Nanobody substitutions against a Myxococcia glutathione transferase

The site on this glutathione transferase from Myxococcia mixes nonpolar helical surface with charged side chains and exposed loop backbone. A binder has to cover the greasy parts while leaving each polar group either a partner or access to water. All structures here are computational predictions, and each outcome is an assessment of the modelled interface rather than a measurement.

Target sequence: MAPDLTLYADSAWMSPWVFHALVALEEKQLAYKLETIPLPIAEPLRSQLADKAILGKVPLLIHDGVWITESLAISEYLAERFPTPGNPRLFPADLVERARARQVMSWLRTSLMALRNDRPTSGVFGHPTVRPLSDKAKADADELVRVASRLVAPGKTQMFAEWSIADADLALCLMRMVAGQDHMPEHLVQYALAQWDRRSIKRFLAHVPTTP

Starting nanobody: QVQLQESGGGLVQPGSSLRLSCAASGFTFDEYYMHWVRQAPGKGPEWVSIISVDGSKINYATSVKGRFSISRDNPSKTLYLQMNSLRPEDSAVYYCARGDPLNWLVPYLVEYGYRGQGTQVTVSS

Predicted structure:
Amino acid sequence: MAPDLTLYADSAWMSPWVFHALVALEEKQLAYKLETIPLPIAEPLRSQLADKAILGKVPLLIHDGVWITESLAISEYLAERFPTPGNPRLFPADLVERARARQVMSWLRTSLMALRNDRPTSGVFGHPTVRPLSDKAKADADELVRVASRLVAPGKTQMFAEWSIADADLALCLMRMVAGQDHMPEHLVQYALAQWDRRSIKRFLAHVPTTP
Amino acid sequence: QVQLQESGGGLVQPGSSLRLSCAASGFTFDEYYMHWVRQAPGKGPEWVSIISVDGSKINYATSVKGRFSISRDNPSKTLYLQMNSLRPEDSAVYYCARGDPLNWLVPYLVEYGYRGQGTQVTVSS
């Protein structure tokens, strides 16, 4: 029996966190209904969502009357509610690898703010605007490259023994630099492109408006 | 294993027409946007055209708009490019690429090998 799942996304298809949630659903091979909301979410809808989900934000997952926001909370819920072997794995099976995956995904959400501002997802999921990075954004870009190089060896297309949702998050952040034509090691471009070739990511990208 | 095979290129005179084909295998063809990209000697890859999964959304580079027509036949897993009113500046190796709506990404896909072997189109007087 198919689960009764609904995902609410931003109507512009530019949210990195909607990206994470949709990729999680697709990699879990779950059927879901898709709805969109323009941002910023207008009242009274924002308050109505917050009454049920605590936060009036997207991504928002609804499953059998349970309303969950925050992309990592959504993916953790999906991983536990629809476990292996019934559905494909999202998080590493190994404890240490799983902790590292959560470390990376938390870091990407809380750090690199100057880079994320200079290289917004509207450049990734739309038309890139090439301009020099600010000094702070350059420092963030150097740190991203350093961290990614420690996690992804040359010739590898995943951080750990098996693919995990952390690979999607890291690849999106690297794609900010690719779209901006920022210098980075070739093997990290190859890693990001390998992620962009995954069916789950292609299904997210199919919602992005066709460029003129 | 994803495979793309381009064909239909050749040596033609200016003003001629050619129809390129791209046979696809190893993936669910009707789930992917498809692109044509070309690369002239000594130049980087140039995006040419895009077609959505069901053929309902199509776009072209300004340099070919009105002269080229992209199409797909999902049952036969084949992508086409009809090229009319060919000019010497259209001379290039033409590649098909499995992709997504992001036009800016396609040159990277071609450069990093996410494409077929290509078919040569040469337009000369």

Residues are numbered sequentially along each chain, without an antibody numbering scheme. Each variant is compared with the parent, the best design so far.

1. Y114R, in CDR3, is predicted to be strongly deleterious. The parent's tyrosine lies against the target's Leu193 and Asp197. Arginine could in principle pair with that aspartate, but the variant cannot be placed reliably on the target, so the value of the ring is only an inference.

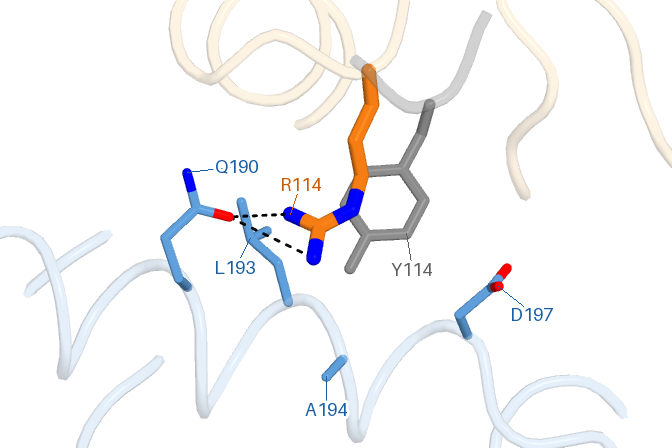
Y114R near the target's Gln190, Leu193, Ala194 and Asp197, with the old side chain gray, the new one orange and target residues blue. Each close-up shows one of several predicted models, with close polar atoms joined by dashes; the description keeps to bonds found in a majority of the models.

2. R98Y, at the base of CDR3, gives a far poorer predicted binder. Arg98 forms a salt bridge with the target's Asp197, which neutral tyrosine cannot reproduce. Losing that pair is a plausible cause, although the variant's binding geometry is too uncertain to interpret.

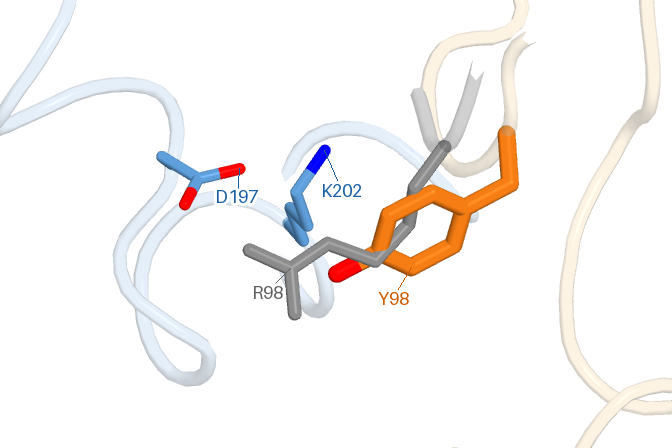
R98Y with the target's Asp197 and Lys202.

3. Y112R, in CDR3, outperforms the parent in silico and is carried forward. Tyrosine rests across the target's Glu186, Val189, Gln190 and Leu193, whereas arginine makes a salt bridge with Glu186. Elsewhere, binder Tyr32 gains hydrogen bonds to target Asp197 and Lys202, and binder Asn59 gains one to the backbone of target Thr210. The binder's Asp100 loses its salt bridge to Lys202, while its Pro101 and Trp104 lose nonpolar contact with target Ala206 and Val124, respectively. The new charge pair probably helps, though the wider rearrangement may contribute.

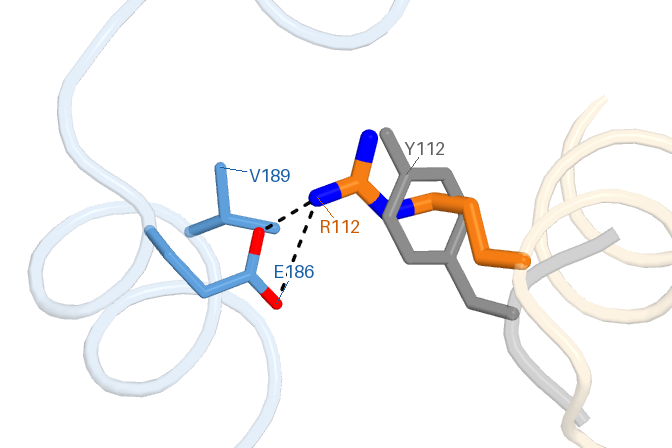
Y112R with the target's Glu186 and Val189, the old binder superimposed on the new pose.

4. D100P, in CDR3, is predicted to be neutral and is not kept. Proline preserves the contact with target Leu205 but gives up aspartate's hydrogen bond to target Trp196, and binder Tyr32 loses its bond to Asp197. The binder's Trp104 and Leu105 settle against target Val124 and Trp196, respectively, which may offset those polar losses.

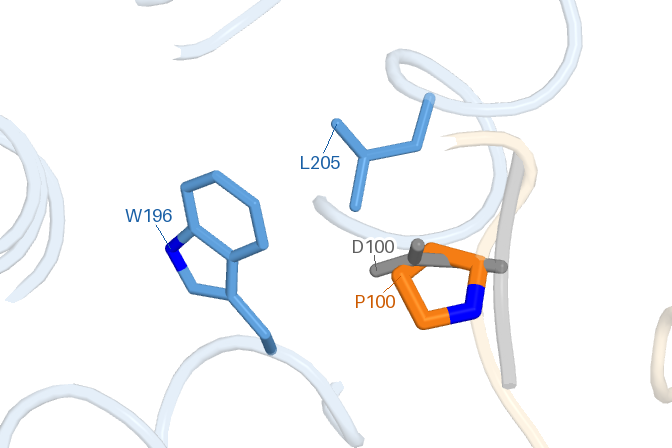
D100P beside the target's Trp196 and Leu205.

5. V53T, in CDR2, leaves predicted binding essentially unchanged, and the parent stays. Threonine resembles valine in shape, with a hydroxyl in place of a methyl group. Neither makes lasting contact with the target.

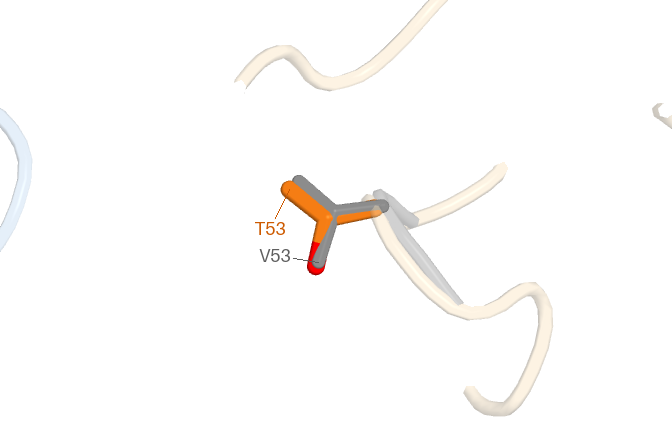
V53T, with no target residue near enough to show.

6. P107L, in CDR3, is predicted to be beneficial and joins Y112R in the parent. Neither proline nor leucine engages the target consistently, but binder Trp104 regains its nonpolar contact with target Val124. Releasing proline's backbone constraint may let the loop sit better. That contact also returns in the neutral variant 4, however, so it does not explain the gain by itself.

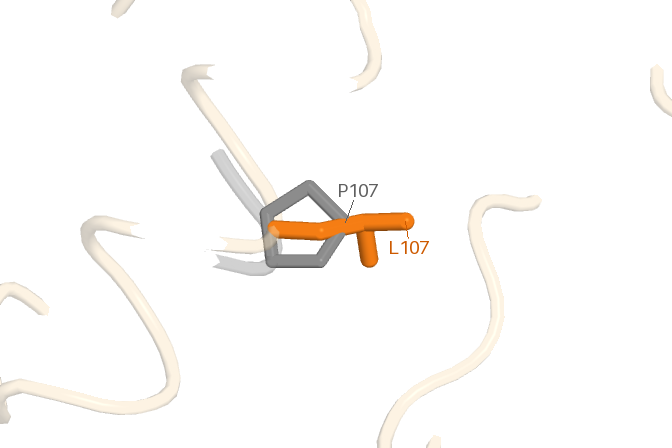
P107L, with no target residue within drawing range.

7. R112K performs about as well as the parent in silico, and arginine is retained. Lysine keeps the salt bridge to target Glu186. This suggests that a positive charge on a long, flexible side chain matters more here than arginine's particular shape.

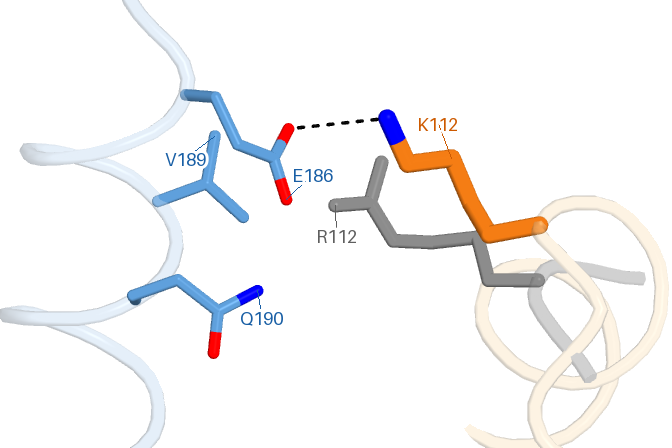
R112K with the target's Glu186, Val189 and Gln190.

8. With N59W, in CDR2, predicted binding is much weaker. Asparagine's hydrogen bond to the backbone of target Thr210 gives way to a ring contact with Pro212. The binder also loses the contacts of Ile50 with target Thr210 and Leu102 with target Trp196, along with the hydrogen bond from its Lys57 to the backbone of target Ala206. A new hydrogen bond from binder Tyr114 to target Glu186 does not compensate. The bulky indole probably disturbs the fit of the target's C-terminal tail.

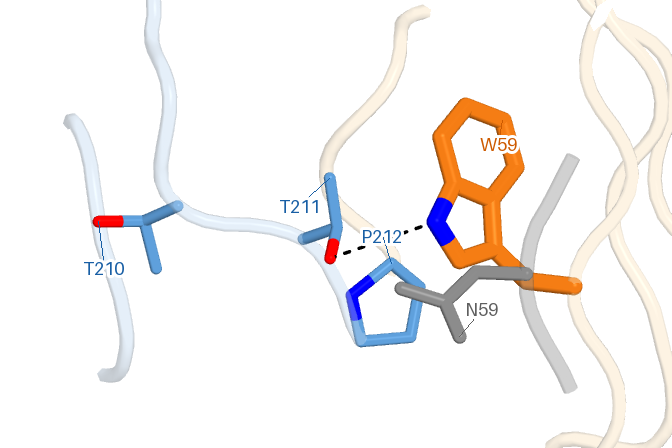
N59W alongside the target's Thr210, Thr211 and Pro212.

9. P101D, in CDR3, has a large negative predicted effect. Proline sits against target Leu205, while aspartate meets Thr210 instead. Binder Asp100 recovers its salt bridge to target Lys202, but binder Tyr32 loses its hydrogen bond to that lysine. The binder's Trp47 and Ile50 also part from target Pro212 and Thr210, respectively. A flexible, charged residue seems a poor replacement for a rigid ring on this nonpolar surface.

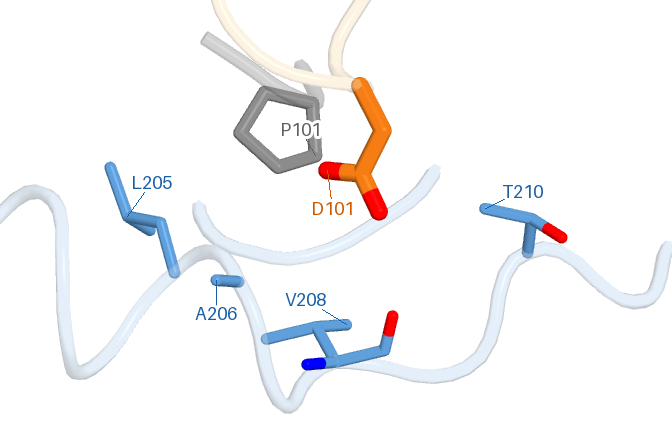
P101D with the target's Leu205, Ala206, Val208 and Thr210.

10. N103A, in CDR3, makes no appreciable difference to the prediction and is set aside. Asparagine only grazes target Pro212, and alanine is similarly marginal against Thr211, so the amide appears to add little.

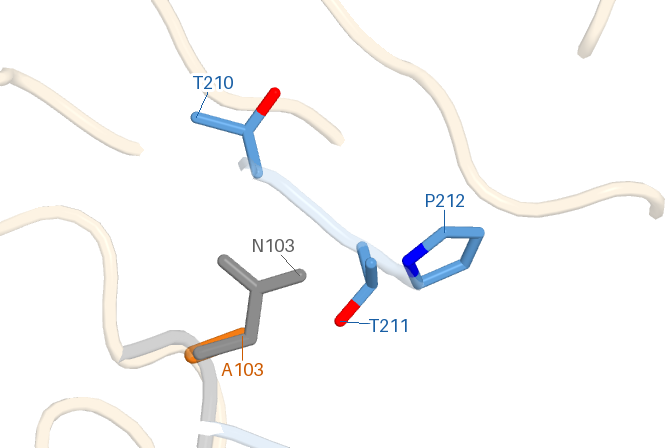
N103A near the target's Thr210, Thr211 and Pro212.

11. The predicted effect of I50L, in CDR2, is neutral, so isoleucine remains. Both isomers lean on target Thr210, a contact that apparently tolerates either pattern of branching.

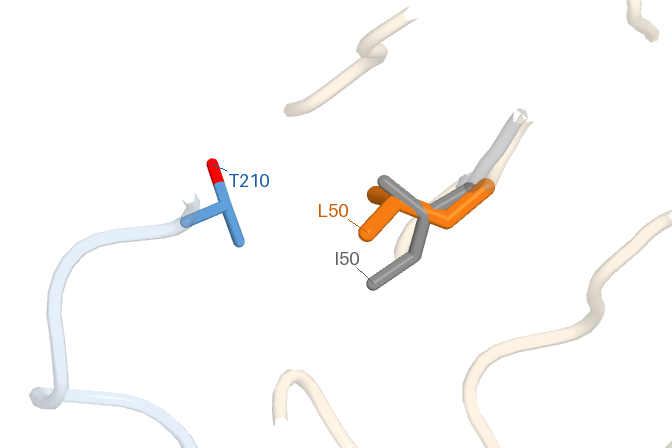
I50L beside the target's Thr210.

12. E111S, in CDR3, roughly matches the parent in silico and is not adopted. Neither side chain holds a contact with the target, so removing the charge sacrifices no evident interaction.

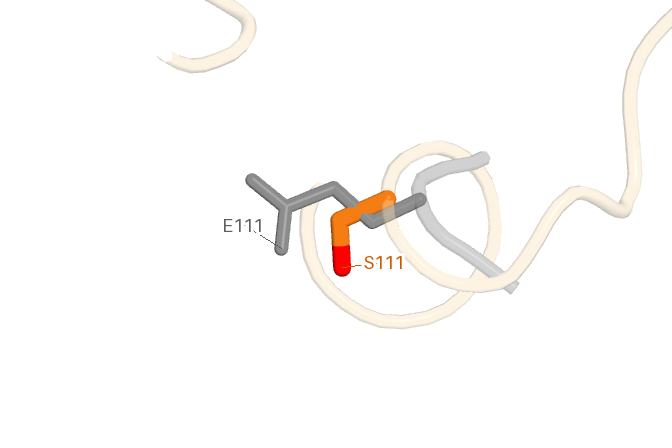
E111S, with no target residue close enough to appear.

13. P101L underperforms by a wide margin in silico. Leucine touches target Ala206 and Thr210 but abandons proline's contact with Leu205. Because a nonpolar replacement also fares badly, charge alone cannot account for the results at this position. Proline's compact shape or its restraint of the backbone is the likelier requirement.

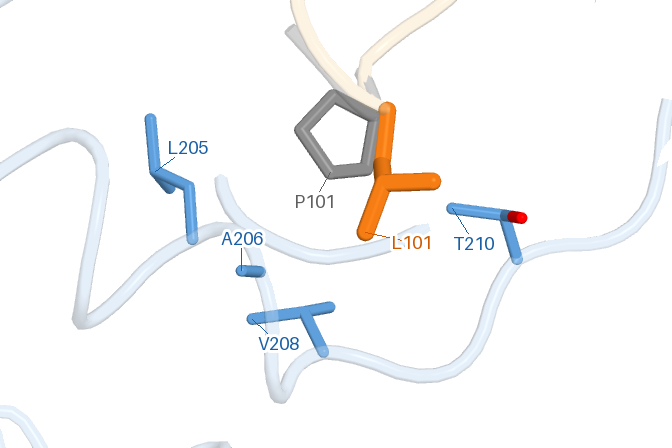
P101L among the target's Leu205, Ala206, Val208 and Thr210.

14. Y32E, in CDR1, yields a poorer predicted binder. Tyrosine both lies against and hydrogen-bonds to target Asp197 and Lys202, whereas glutamate only forms a salt bridge with Lys202. Binder Asp100 also pairs with that lysine, and binder Arg98 ends up near its like charge. The lost ring contacts and this repulsion may outweigh the added salt bridges.

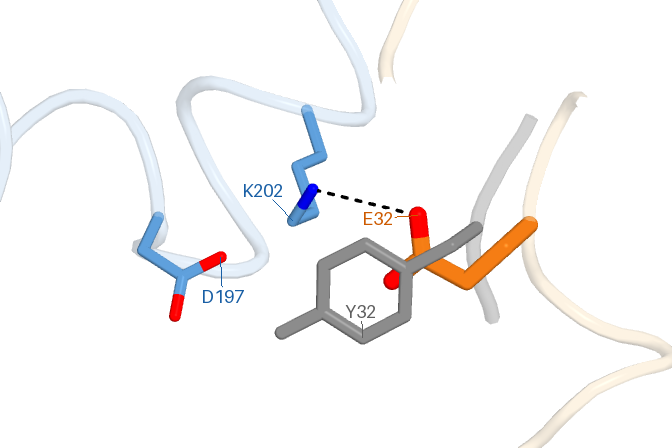
Y32E with the target's Asp197 and Lys202.

15. R112F is predicted to be highly deleterious. The salt bridge to target Glu186 disappears, and phenylalanine finds no stable partner. Binder Lys57 loses its hydrogen bond to the backbone of target Ala206, which binder Pro101 now touches, and binder Leu102 trades target Trp196 and Leu205 for Val208. Together with the tyrosine and lysine results, this points to a preference for a cation over an aromatic ring.

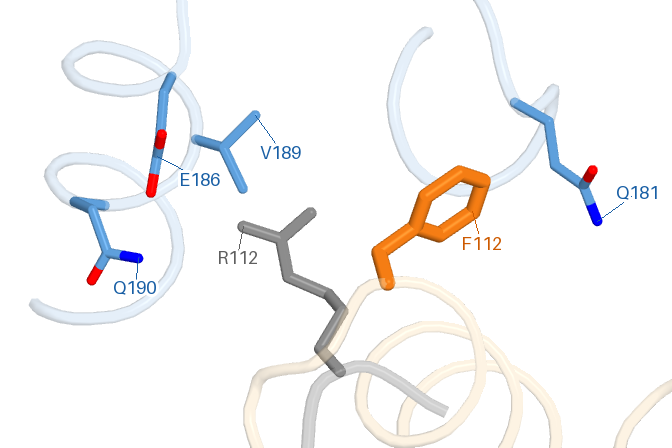
R112F with the target's Gln181, Glu186, Val189 and Gln190.

16. L109D, in CDR3, sharply weakens predicted binding. Leucine covers target Leu193, while aspartate makes no persistent contact. A carboxylate is costly to strip of water and gains little from a hydrocarbon neighbour, which probably explains the loss.

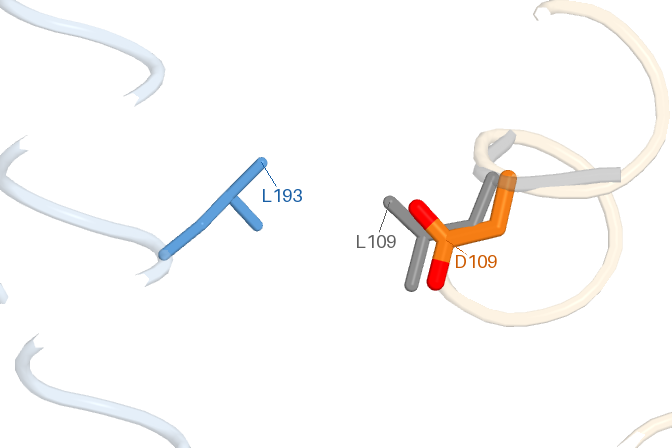
L109D near the target's Leu193.

17. D100P, now made in the parent carrying Leu107, is again neutral in silico and is not kept. Aspartate and proline both contact target Leu205, although binder Leu102 loses its own contact with that residue. The carboxylate appears dispensable in both backgrounds.

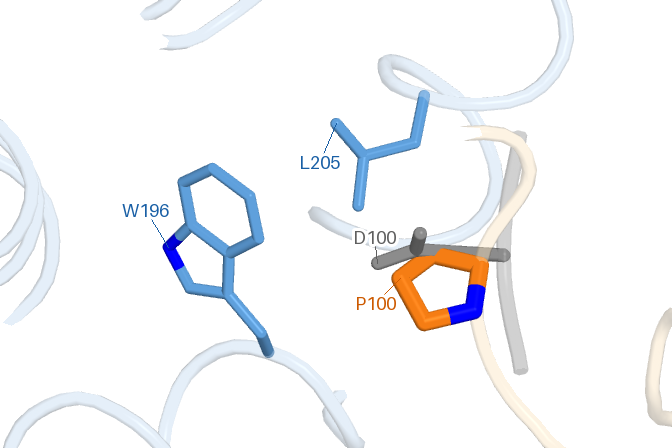
D100P with the target's Trp196 and Leu205.

The best design carries Y112R and P107L. It is a far better predicted binder than the starting nanobody, and its interface is modelled with confidence.

Final nanobody: QVQLQESGGGLVQPGSSLRLSCAASGFTFDEYYMHWVRQAPGKGPEWVSIISVDGSKINYATSVKGRFSISRDNPSKTLYLQMNSLRPEDSAVYYCARGDPLNWLVLYLVERGYRGQGTQVTVSS

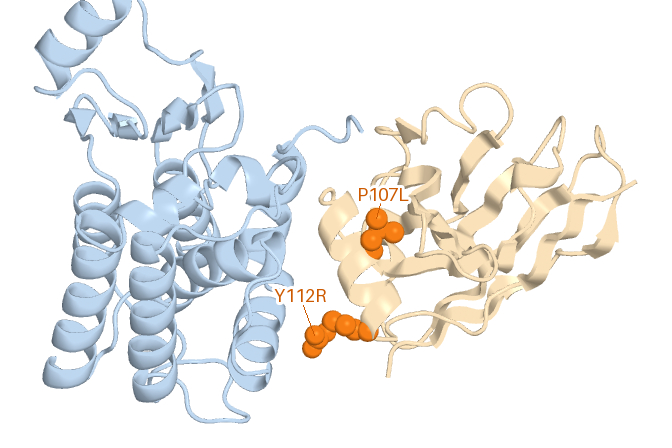
The final complex, with the target pale blue, the binder pale orange and the side chains that differ from the start as orange spheres.

For this target, the predictions favor a nonpolar CDR3 surface flanked by well-placed polar groups. Binder Trp104 lies among target Val124, Pro128, Met175, Val178 and Ala179 and hydrogen-bonds to the Val124 backbone. The binder's Leu102, Leu105 and Tyr108 extend the coverage to target Phe125, Val189, Trp196 and Leu205, although none of these binder positions is tested by substitution. The variants support keeping a rigid proline at binder position 101 against Leu205, a nonpolar residue at 109 against Leu193 and, with less structural evidence, tyrosine at 114. Leucine is preferred to proline at 107, perhaps through loop shape.

Around that core, the models favor arginine or lysine at binder position 112 for target Glu186, arginine at 98 for Asp197, and tyrosine at 32 spanning Asp197 and Lys202. The binder's Lys57 and Asn59 supply hydrogen bonds to the target backbone, while its positions 50, 53, 100, 103 and 111 tolerate the substitutions tried. The predictions argue against a bulky ring at 59, aromatics at 98 or 112, acids at 32 or 109, arginine at 114, and replacing Pro101.